Mutational series of a minibinder against DNA-3-methyladenine glycosylase II

Target, DNA-3-methyladenine glycosylase II from Enterobacterales: MRLPGCIDAFEQGVRAILGQLVSVAMAAKLTAKVVQLYGERLDDFPEYICFPTPQRLAAADPQALKALGMPLKRAEALIHLANAALEGSLPMTIPGDVEQAMKTLQTFPGIGRWTANYFALRGWQAKDVFLPDDYLIKQRFPGMTPAQIRRYAERWKPWRSYALLHIWYTEGWQPDGTDEL

Starting binder: QRLYSLEEVLERFAEYMDSKAREEGLVERFSIDTMKSLFEEFVGEVRNKASPEVMEEFENEFDRFIRNLQ

Co-folded model of the target and the binder:
């Protein structure tokens, strides 16, 4: 039985990676397999399995993770995330520069725009973030500087992270041509 | 029990959207139609937990957000 409430940023990162390109039901089954294999049982509450620690997942064999039903690249992404948590390079609380932290996350194996934003939303609870320097965002706002894009995005406060997701995934999206810059 | 302020409703709606994004998988959606559907579901869940004035302001904030995104 899992305790309700706040889930730490590492657990959220693992869940974000395991949820890539699969249904909610499949993500839940895969997560349960990972918890069964790498979670720690408590001596006083043996019916409970703790979510795997960064130490346990960093030591995992990528082929054993793959055998649970994920691509090898996703297994390698999990191990890399675990090592980042151990090294202190994965922020465990909302960082001062969320935009830069999201860009850094996207340098991790297996973490693209979608996973980085989901991690920021869930792991850092950063729900009002826009990325004016993102390459895809700049393509959606042709002729605008990052400063102009940032001002334009203020119209989506306090939910800018959800506007970002929508704009990323809507290939034909474009800003309103009547807006002042 | 104390009624929710506008700020609390806005924060809880963001949490609701986060929860539903997790349930449906990241890679597929935050379409306008999906956000509108989540909004209607959430309004149904909180209508009796906030004043009519707070709910009207929340609905106006969401409508403006959607208009500016369309």
């Amino acid at each position: 039985m899992r305790l309700p409430g706040c889930i730490d940023a590492f657990e959220q990162g693992v869940r974000a990676i395991l949820g890539q390109l699969v249904s909610v039901a499949m993500a839940a089954k895969l997560t349960a397999k990972v918890v069964q294999l790498y979670g720690e049982r408590l001596d006083d509450f043996p019916e409970y399995i703790c979510f795997p620690t960064p130490q346990r997942l960093a030591a995992a064999d990528p082929q054993a993770l793959k055998a649970l039903g994920m691509p090898l690249k996703r297994a390698e992404a999990l191990i890399h995330l675990a090592n980042a948590a151990l090294e202190g390079s994965l922020p465990m609380t909302i960082p001062g520069d969320v935009e830069q932290a999201m860009k850094t996350l996207q340098t991790f194996p297996g973490i693209g725009r979608w996973t980085a934003n989901y991690f920021a939303l869930r792991g850092w609870q950063a729900k009002d973030v826009f990325l004016p320097d993102d390459y895809l965002i700049k393509q959606r706002f042709p002729g605008m500087t990052p400063a102009q894009i940032r001002r334009y995005a203020e119209r989506w406060k306090p939910w800018r992270s959800y506007a970002l997701l929508h704009i990323w995934y809507t290939e034909g999206w474009q800003p309103d041509g009547t807006d002042e810059l | 029990q104390r009624l929710y302020s506008l700020e609390e409703v806005l924060e809880r709606f963001a949490e609701y959207m986060d929860s539903k994004a997790r349930e449906e998988g990241l890679v597929e959606r935050f379409s306008i139609d999906t956000m509108k559907s989540l909004f209607e579901e959430f309004v149904g869940e909180v209508r009796n937990k906030a004043s009519p004035e707070v709910m009207e302001e929340f609905e106006n904030e969401f409508d403006r957000f959607i208009r500016n995104l369309q």

All structures and binding outcomes were computational predictions, untested by experiment.

1. The first candidate carried Phe30Glu+Asn68Gly. Binder loop residue Phe30 had touched target Tyr162 and Leu165, and Asn68 in helix 3 had touched target Arg155; they made backbone hydrogen bonds with target His166 and Trp156, respectively. Predicted binding was worse than for the parent sequence. No reliable pose emerged, and either the lost ring or a helix-loosening glycine could have been responsible.

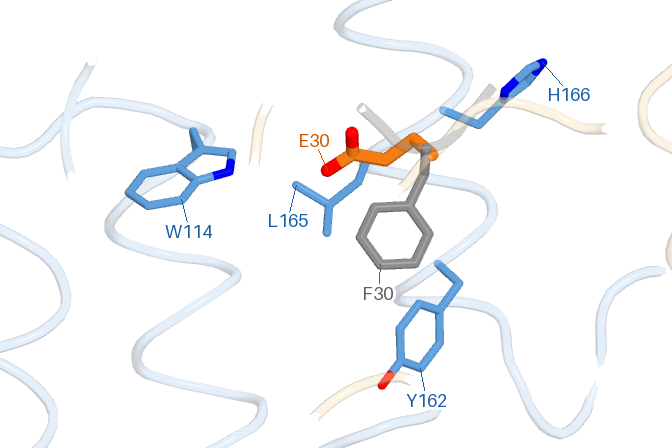
Phe30Glu near target Tyr162, Leu165 and His166, with the old side chain gray, the new one orange and target residues blue. These views use one predicted model apiece and draw its polar contacts as dashes; some don't hold up in repeat predictions, and the text doesn't count them.

2. Phe65Arg replaced a helix 3 ring that lay against target Trp156, Trp159, Tyr162 and Ala163. The candidate was predicted to hold the target far more loosely than the parent sequence did. It could not be placed confidently, probably because this largely aromatic patch accommodated a charge poorly.

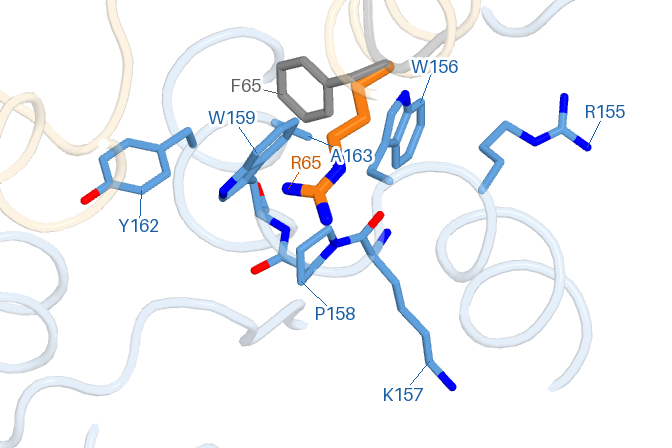
Phe65Arg among target Trp156, Trp159, Tyr162 and Ala163.

3. Leu10Glu altered a helix 1 contact with target Trp159. The mutation greatly helped predicted binding and was carried forward. Glu10 touched target Pro158 and Trp159 and made a backbone hydrogen bond with the latter, suggesting that a polar residue suited this spot. Binder Glu28 and Glu61 also reached target Tyr169 and Pro158, respectively.

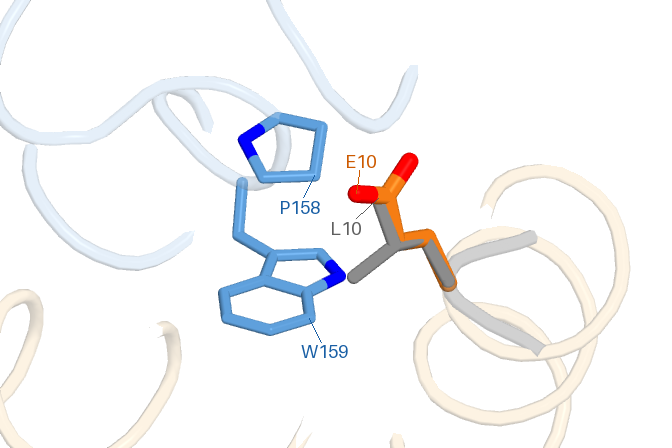
Leu10Glu beside target Pro158 and Trp159.

4. Glu10Val+Glu61Phe replaced glutamates in helices 1 and 3 that both touched target Pro158 and Trp159. Relative to the parent sequence, the pair made a far poorer predicted binder. Val10 kept both contacts but lost the hydrogen bond, while Phe61 touched only target Trp159. Losing either acidic group may have mattered.

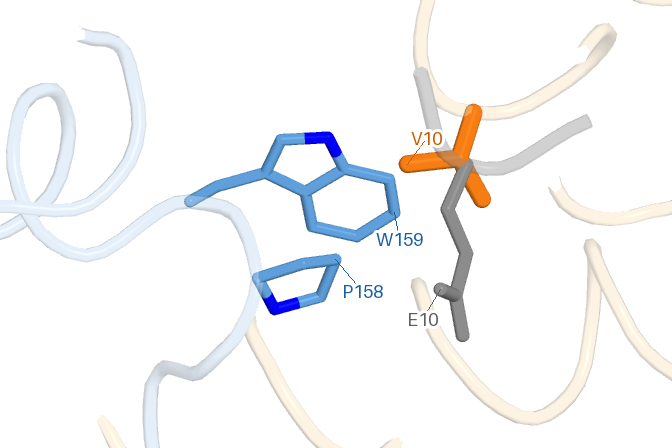
Glu10Val beside target Pro158 and Trp159.

5. Glu28Asp+Glu61Phe shortened a loop residue resting on target Tyr169 and again changed the helix 3 neighbor of target Pro158 and Trp159. The computed effect on binding was strongly detrimental. Asp28 made no stable contact, Phe61 kept both partners, and binder Phe65 lost target Tyr162. Phe61 was a plausible cause here and in candidate 4, but was never tested alone.

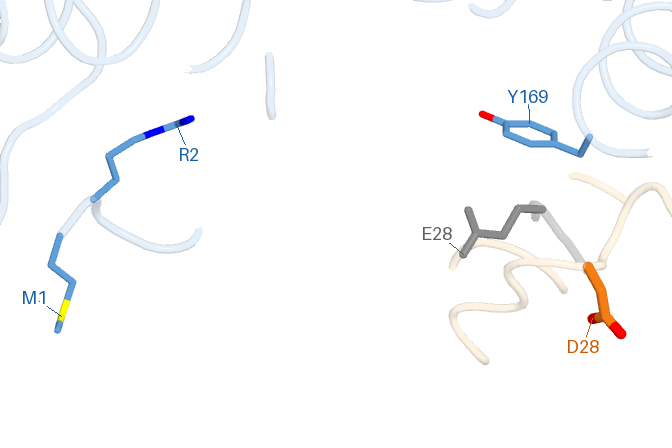
Glu28Asp near target Met1, Arg2 and Tyr169.

6. Asn68Trp+Leu69His changed the end of helix 3. Asn68 had contacted target Arg155 and Trp156, and Leu69 target Trp156, Ala163, His166 and Ile167. Against the parent sequence, predicted binding was far worse. No dependable pose was obtained; added bulk at position 68 or polarity at 69 may have disrupted the fit.

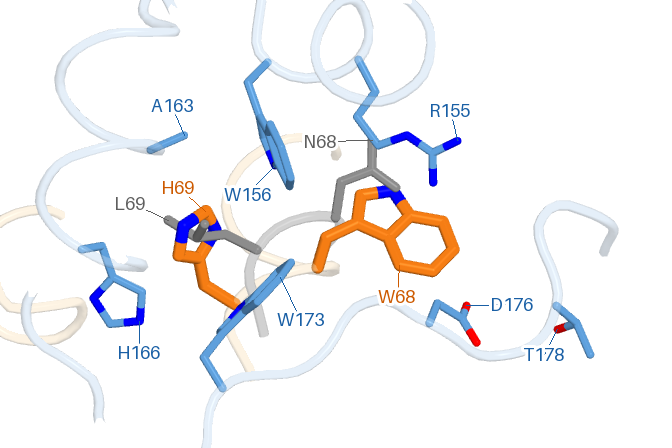
Asn68Trp+Leu69His near target Arg155, Trp156, His166 and Trp173.

7. Glu11Asp+Phe30Tyr changed a helix 1 residue without a stable partner and a loop ring then touching only target Tyr162. The candidate was predicted to hold the target more tightly and became the parent sequence. In a shifted pose, Asp11 formed a salt bridge with target Lys127, while Tyr30 met target Tyr162 and Leu165 and made a backbone hydrogen bond with target His166. Binder Glu10 lost its hydrogen bond. Either the charge pairing or the broader ring contact could have explained the gain.

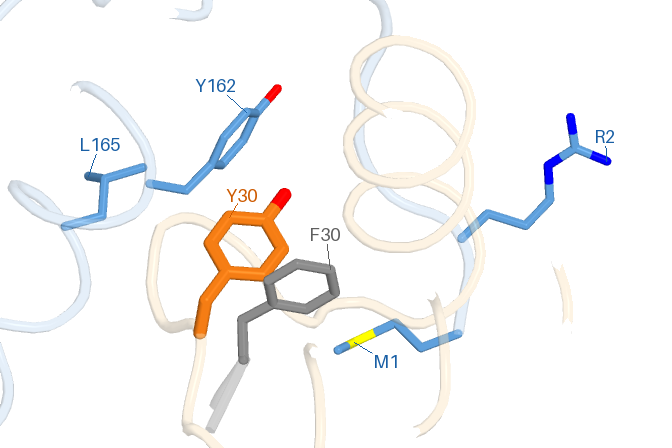
Phe30Tyr near target Tyr162 and Leu165.

8. Glu45Gln+Glu61Asp altered a helix 2 residue with no lasting contact and the glutamate touching target Pro158 and Trp159. The pair was about neutral for predicted binding and was not retained. Gln45 remained unengaged and Asp61 kept only target Trp159, suggesting that a shorter acid sufficed.

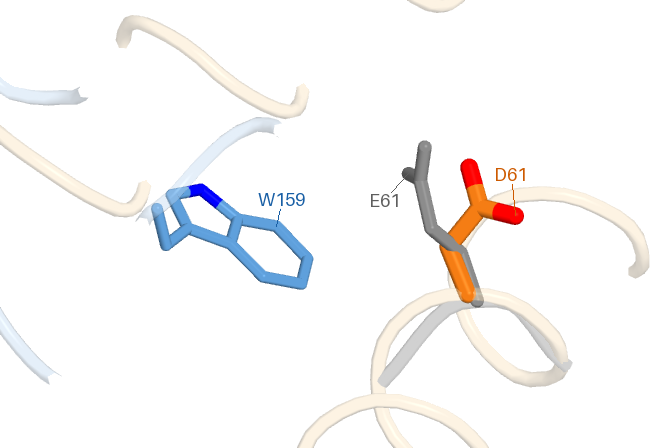
Glu61Asp beside target Trp159.

9. Arg29Ile replaced a loop residue lacking a consistent target partner. It gave a roughly equivalent predicted binder, and the parent sequence was kept. Although some contacts changed elsewhere, Ile29 also stayed off the target, which probably explained the tolerance.

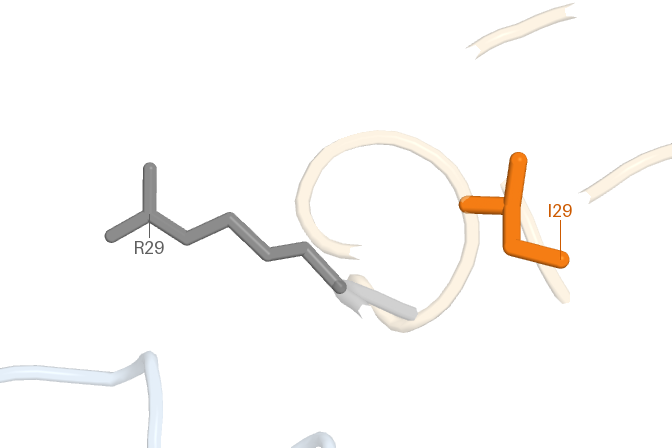
Arg29Ile, with no target residue close enough to draw.

10. Tyr30Met removed the loop ring lying against target Tyr162 and Leu165. The modelled effect on binding was detrimental. The pose moved, and Met30 kept only the backbone hydrogen bond with target His166. A flexible chain apparently could not replace the ring's flat surface.

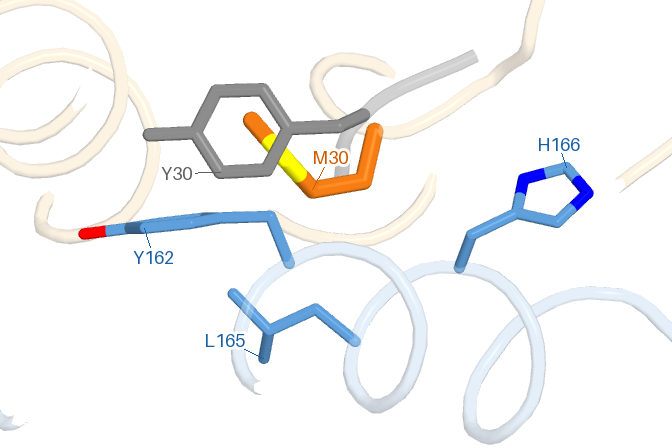
Tyr30Met near target Tyr162, Leu165 and His166.

11. Leu69Trp enlarged a helix 3 residue nestled among target Trp156, Ala163, His166, Ile167 and Trp173. Predicted binding was worse than for the parent sequence. The binder shifted, Trp69 met target Met1, Tyr162, Ala163 and His166, and binder Tyr30 lost its contacts. The indole was probably too large for the leucine's site.

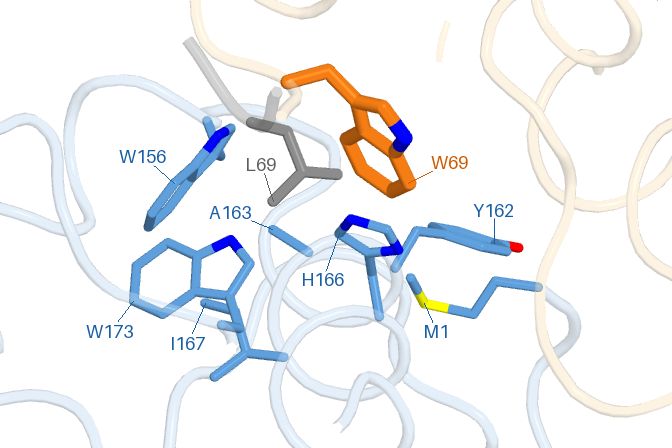
Leu69Trp among target Trp156, Ala163, His166, Ile167 and Trp173.

12. Phe65Leu replaced the helix 3 ring spanning target Trp156, Trp159, Tyr162 and Ala163. The candidate was expected to hold the target more loosely than the parent sequence did. Leu65 reached only the two tryptophans, suggesting that hydrophobicity without the ring's reach was insufficient.

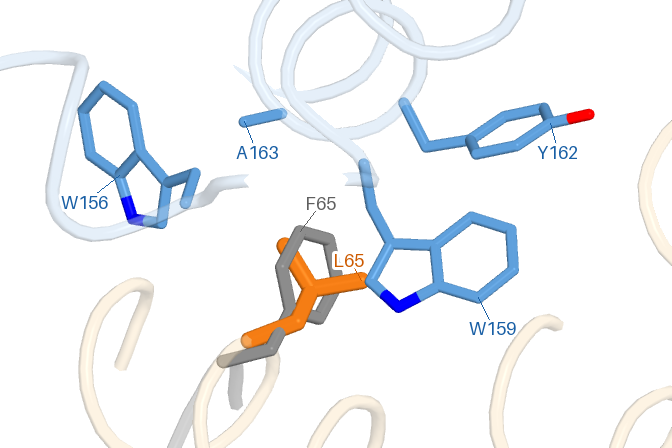
Phe65Leu among target Trp156, Trp159, Tyr162 and Ala163.

13. Phe58Pro changed a helix 3 contact with target Trp159. The mutation severely hurt predicted binding. No reliable pose was found; proline, which cannot donate a backbone hydrogen bond, probably distorted the helix besides removing an aromatic contact.

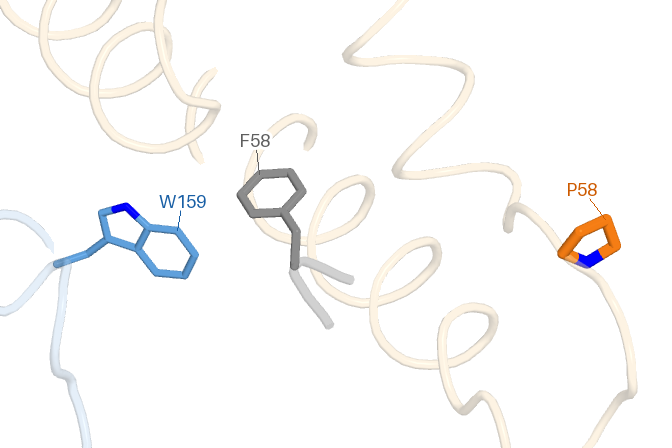
Phe58Pro beside target Trp159.

14. Phe13Met replaced a helix 1 ring that touched target Trp159. It made a better predicted binder than the parent sequence and was carried forward. Met13 kept that contact, and binder Glu10 regained its backbone hydrogen bond with the same tryptophan. Methionine's flexibility may have eased the fit, since the bond had also returned in candidates that did not improve.

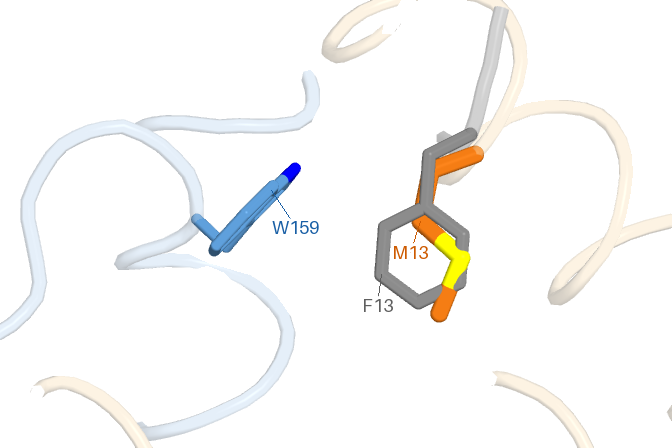
Phe13Met beside target Trp159.

15. Phe65Leu was tested in the Met13 background, where Phe65 still contacted target Trp156, Trp159, Tyr162 and Ala163. Its predicted effect on binding was strongly detrimental. Leu65 lost target Ala163, while binder Phe62 and Leu69 lost packing against target Trp159 and Trp173, respectively. The ring therefore seemed to support neighboring contacts too.

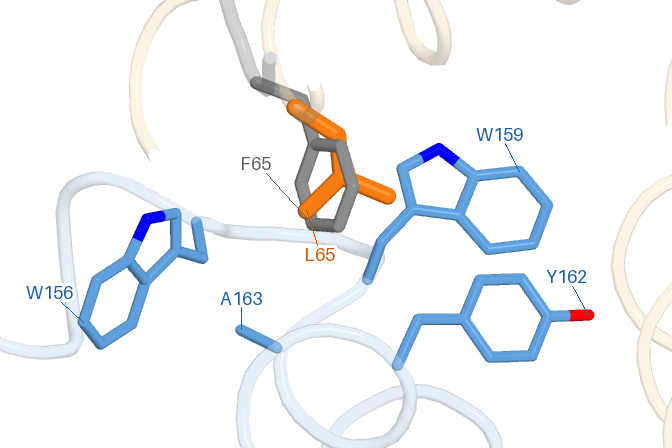
Phe65Leu near target Trp156, Trp159, Tyr162 and Ala163.

16. Ala14Val enlarged a helix 1 residue lying against target Lys127 and Tyr162. Computed binding was worse than for the parent sequence. Val14 kept both neighbors but lost the backbone hydrogen bond with target Tyr162, possibly because its branched side chain crowded the site.

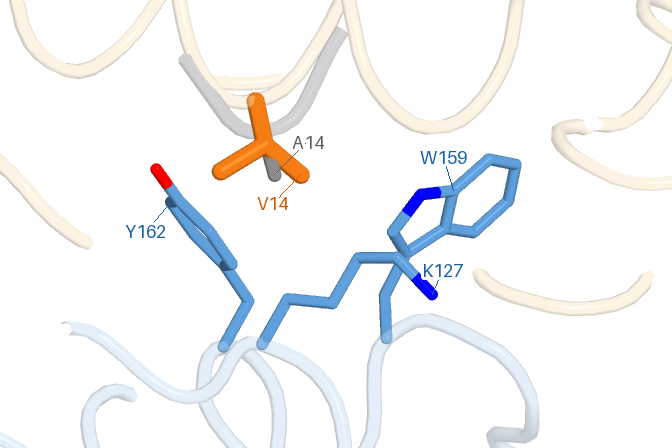
Ala14Val near target Lys127, Trp159 and Tyr162.

The best design was candidate 14, which carried Leu10Glu+Glu11Asp+Phe13Met+Phe30Tyr. It had a confidently modelled interface and was predicted to bind far better than the starting binder.

Final sequence: QRLYSLEEVEDRMAEYMDSKAREEGLVERYSIDTMKSLFEEFVGEVRNKASPEVMEEFENEFDRFIRNLQ

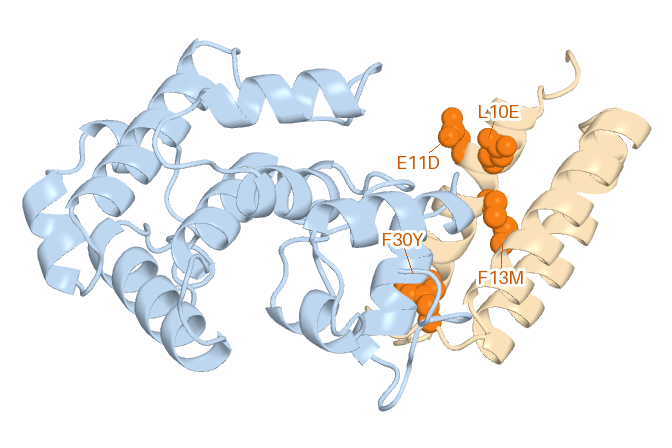
The final complex, with the target pale blue, the binder pale orange and side chains differing from the start as orange spheres.

Overall, the predictions favored hydrophobic coverage of target Trp156, Trp159, Tyr162, Ala163 and His166, supplied by binder Phe58 and Phe65, a medium-sized Leu69 and an aromatic ring at loop position 30. In helix 1 they preferred glutamate at 10, flexible methionine at 13 and small alanine at 14. Binder Asp11 paired with target Lys127, although its contribution was not separated from that of binder Tyr30. Binder positions 29 and 45 tolerated the substitutions tried, and 61 accepted either acid. The predictions disfavored ring loss at 30 or 65, added bulk at 14 or 69, proline at 58 and, less certainly, phenylalanine at 61.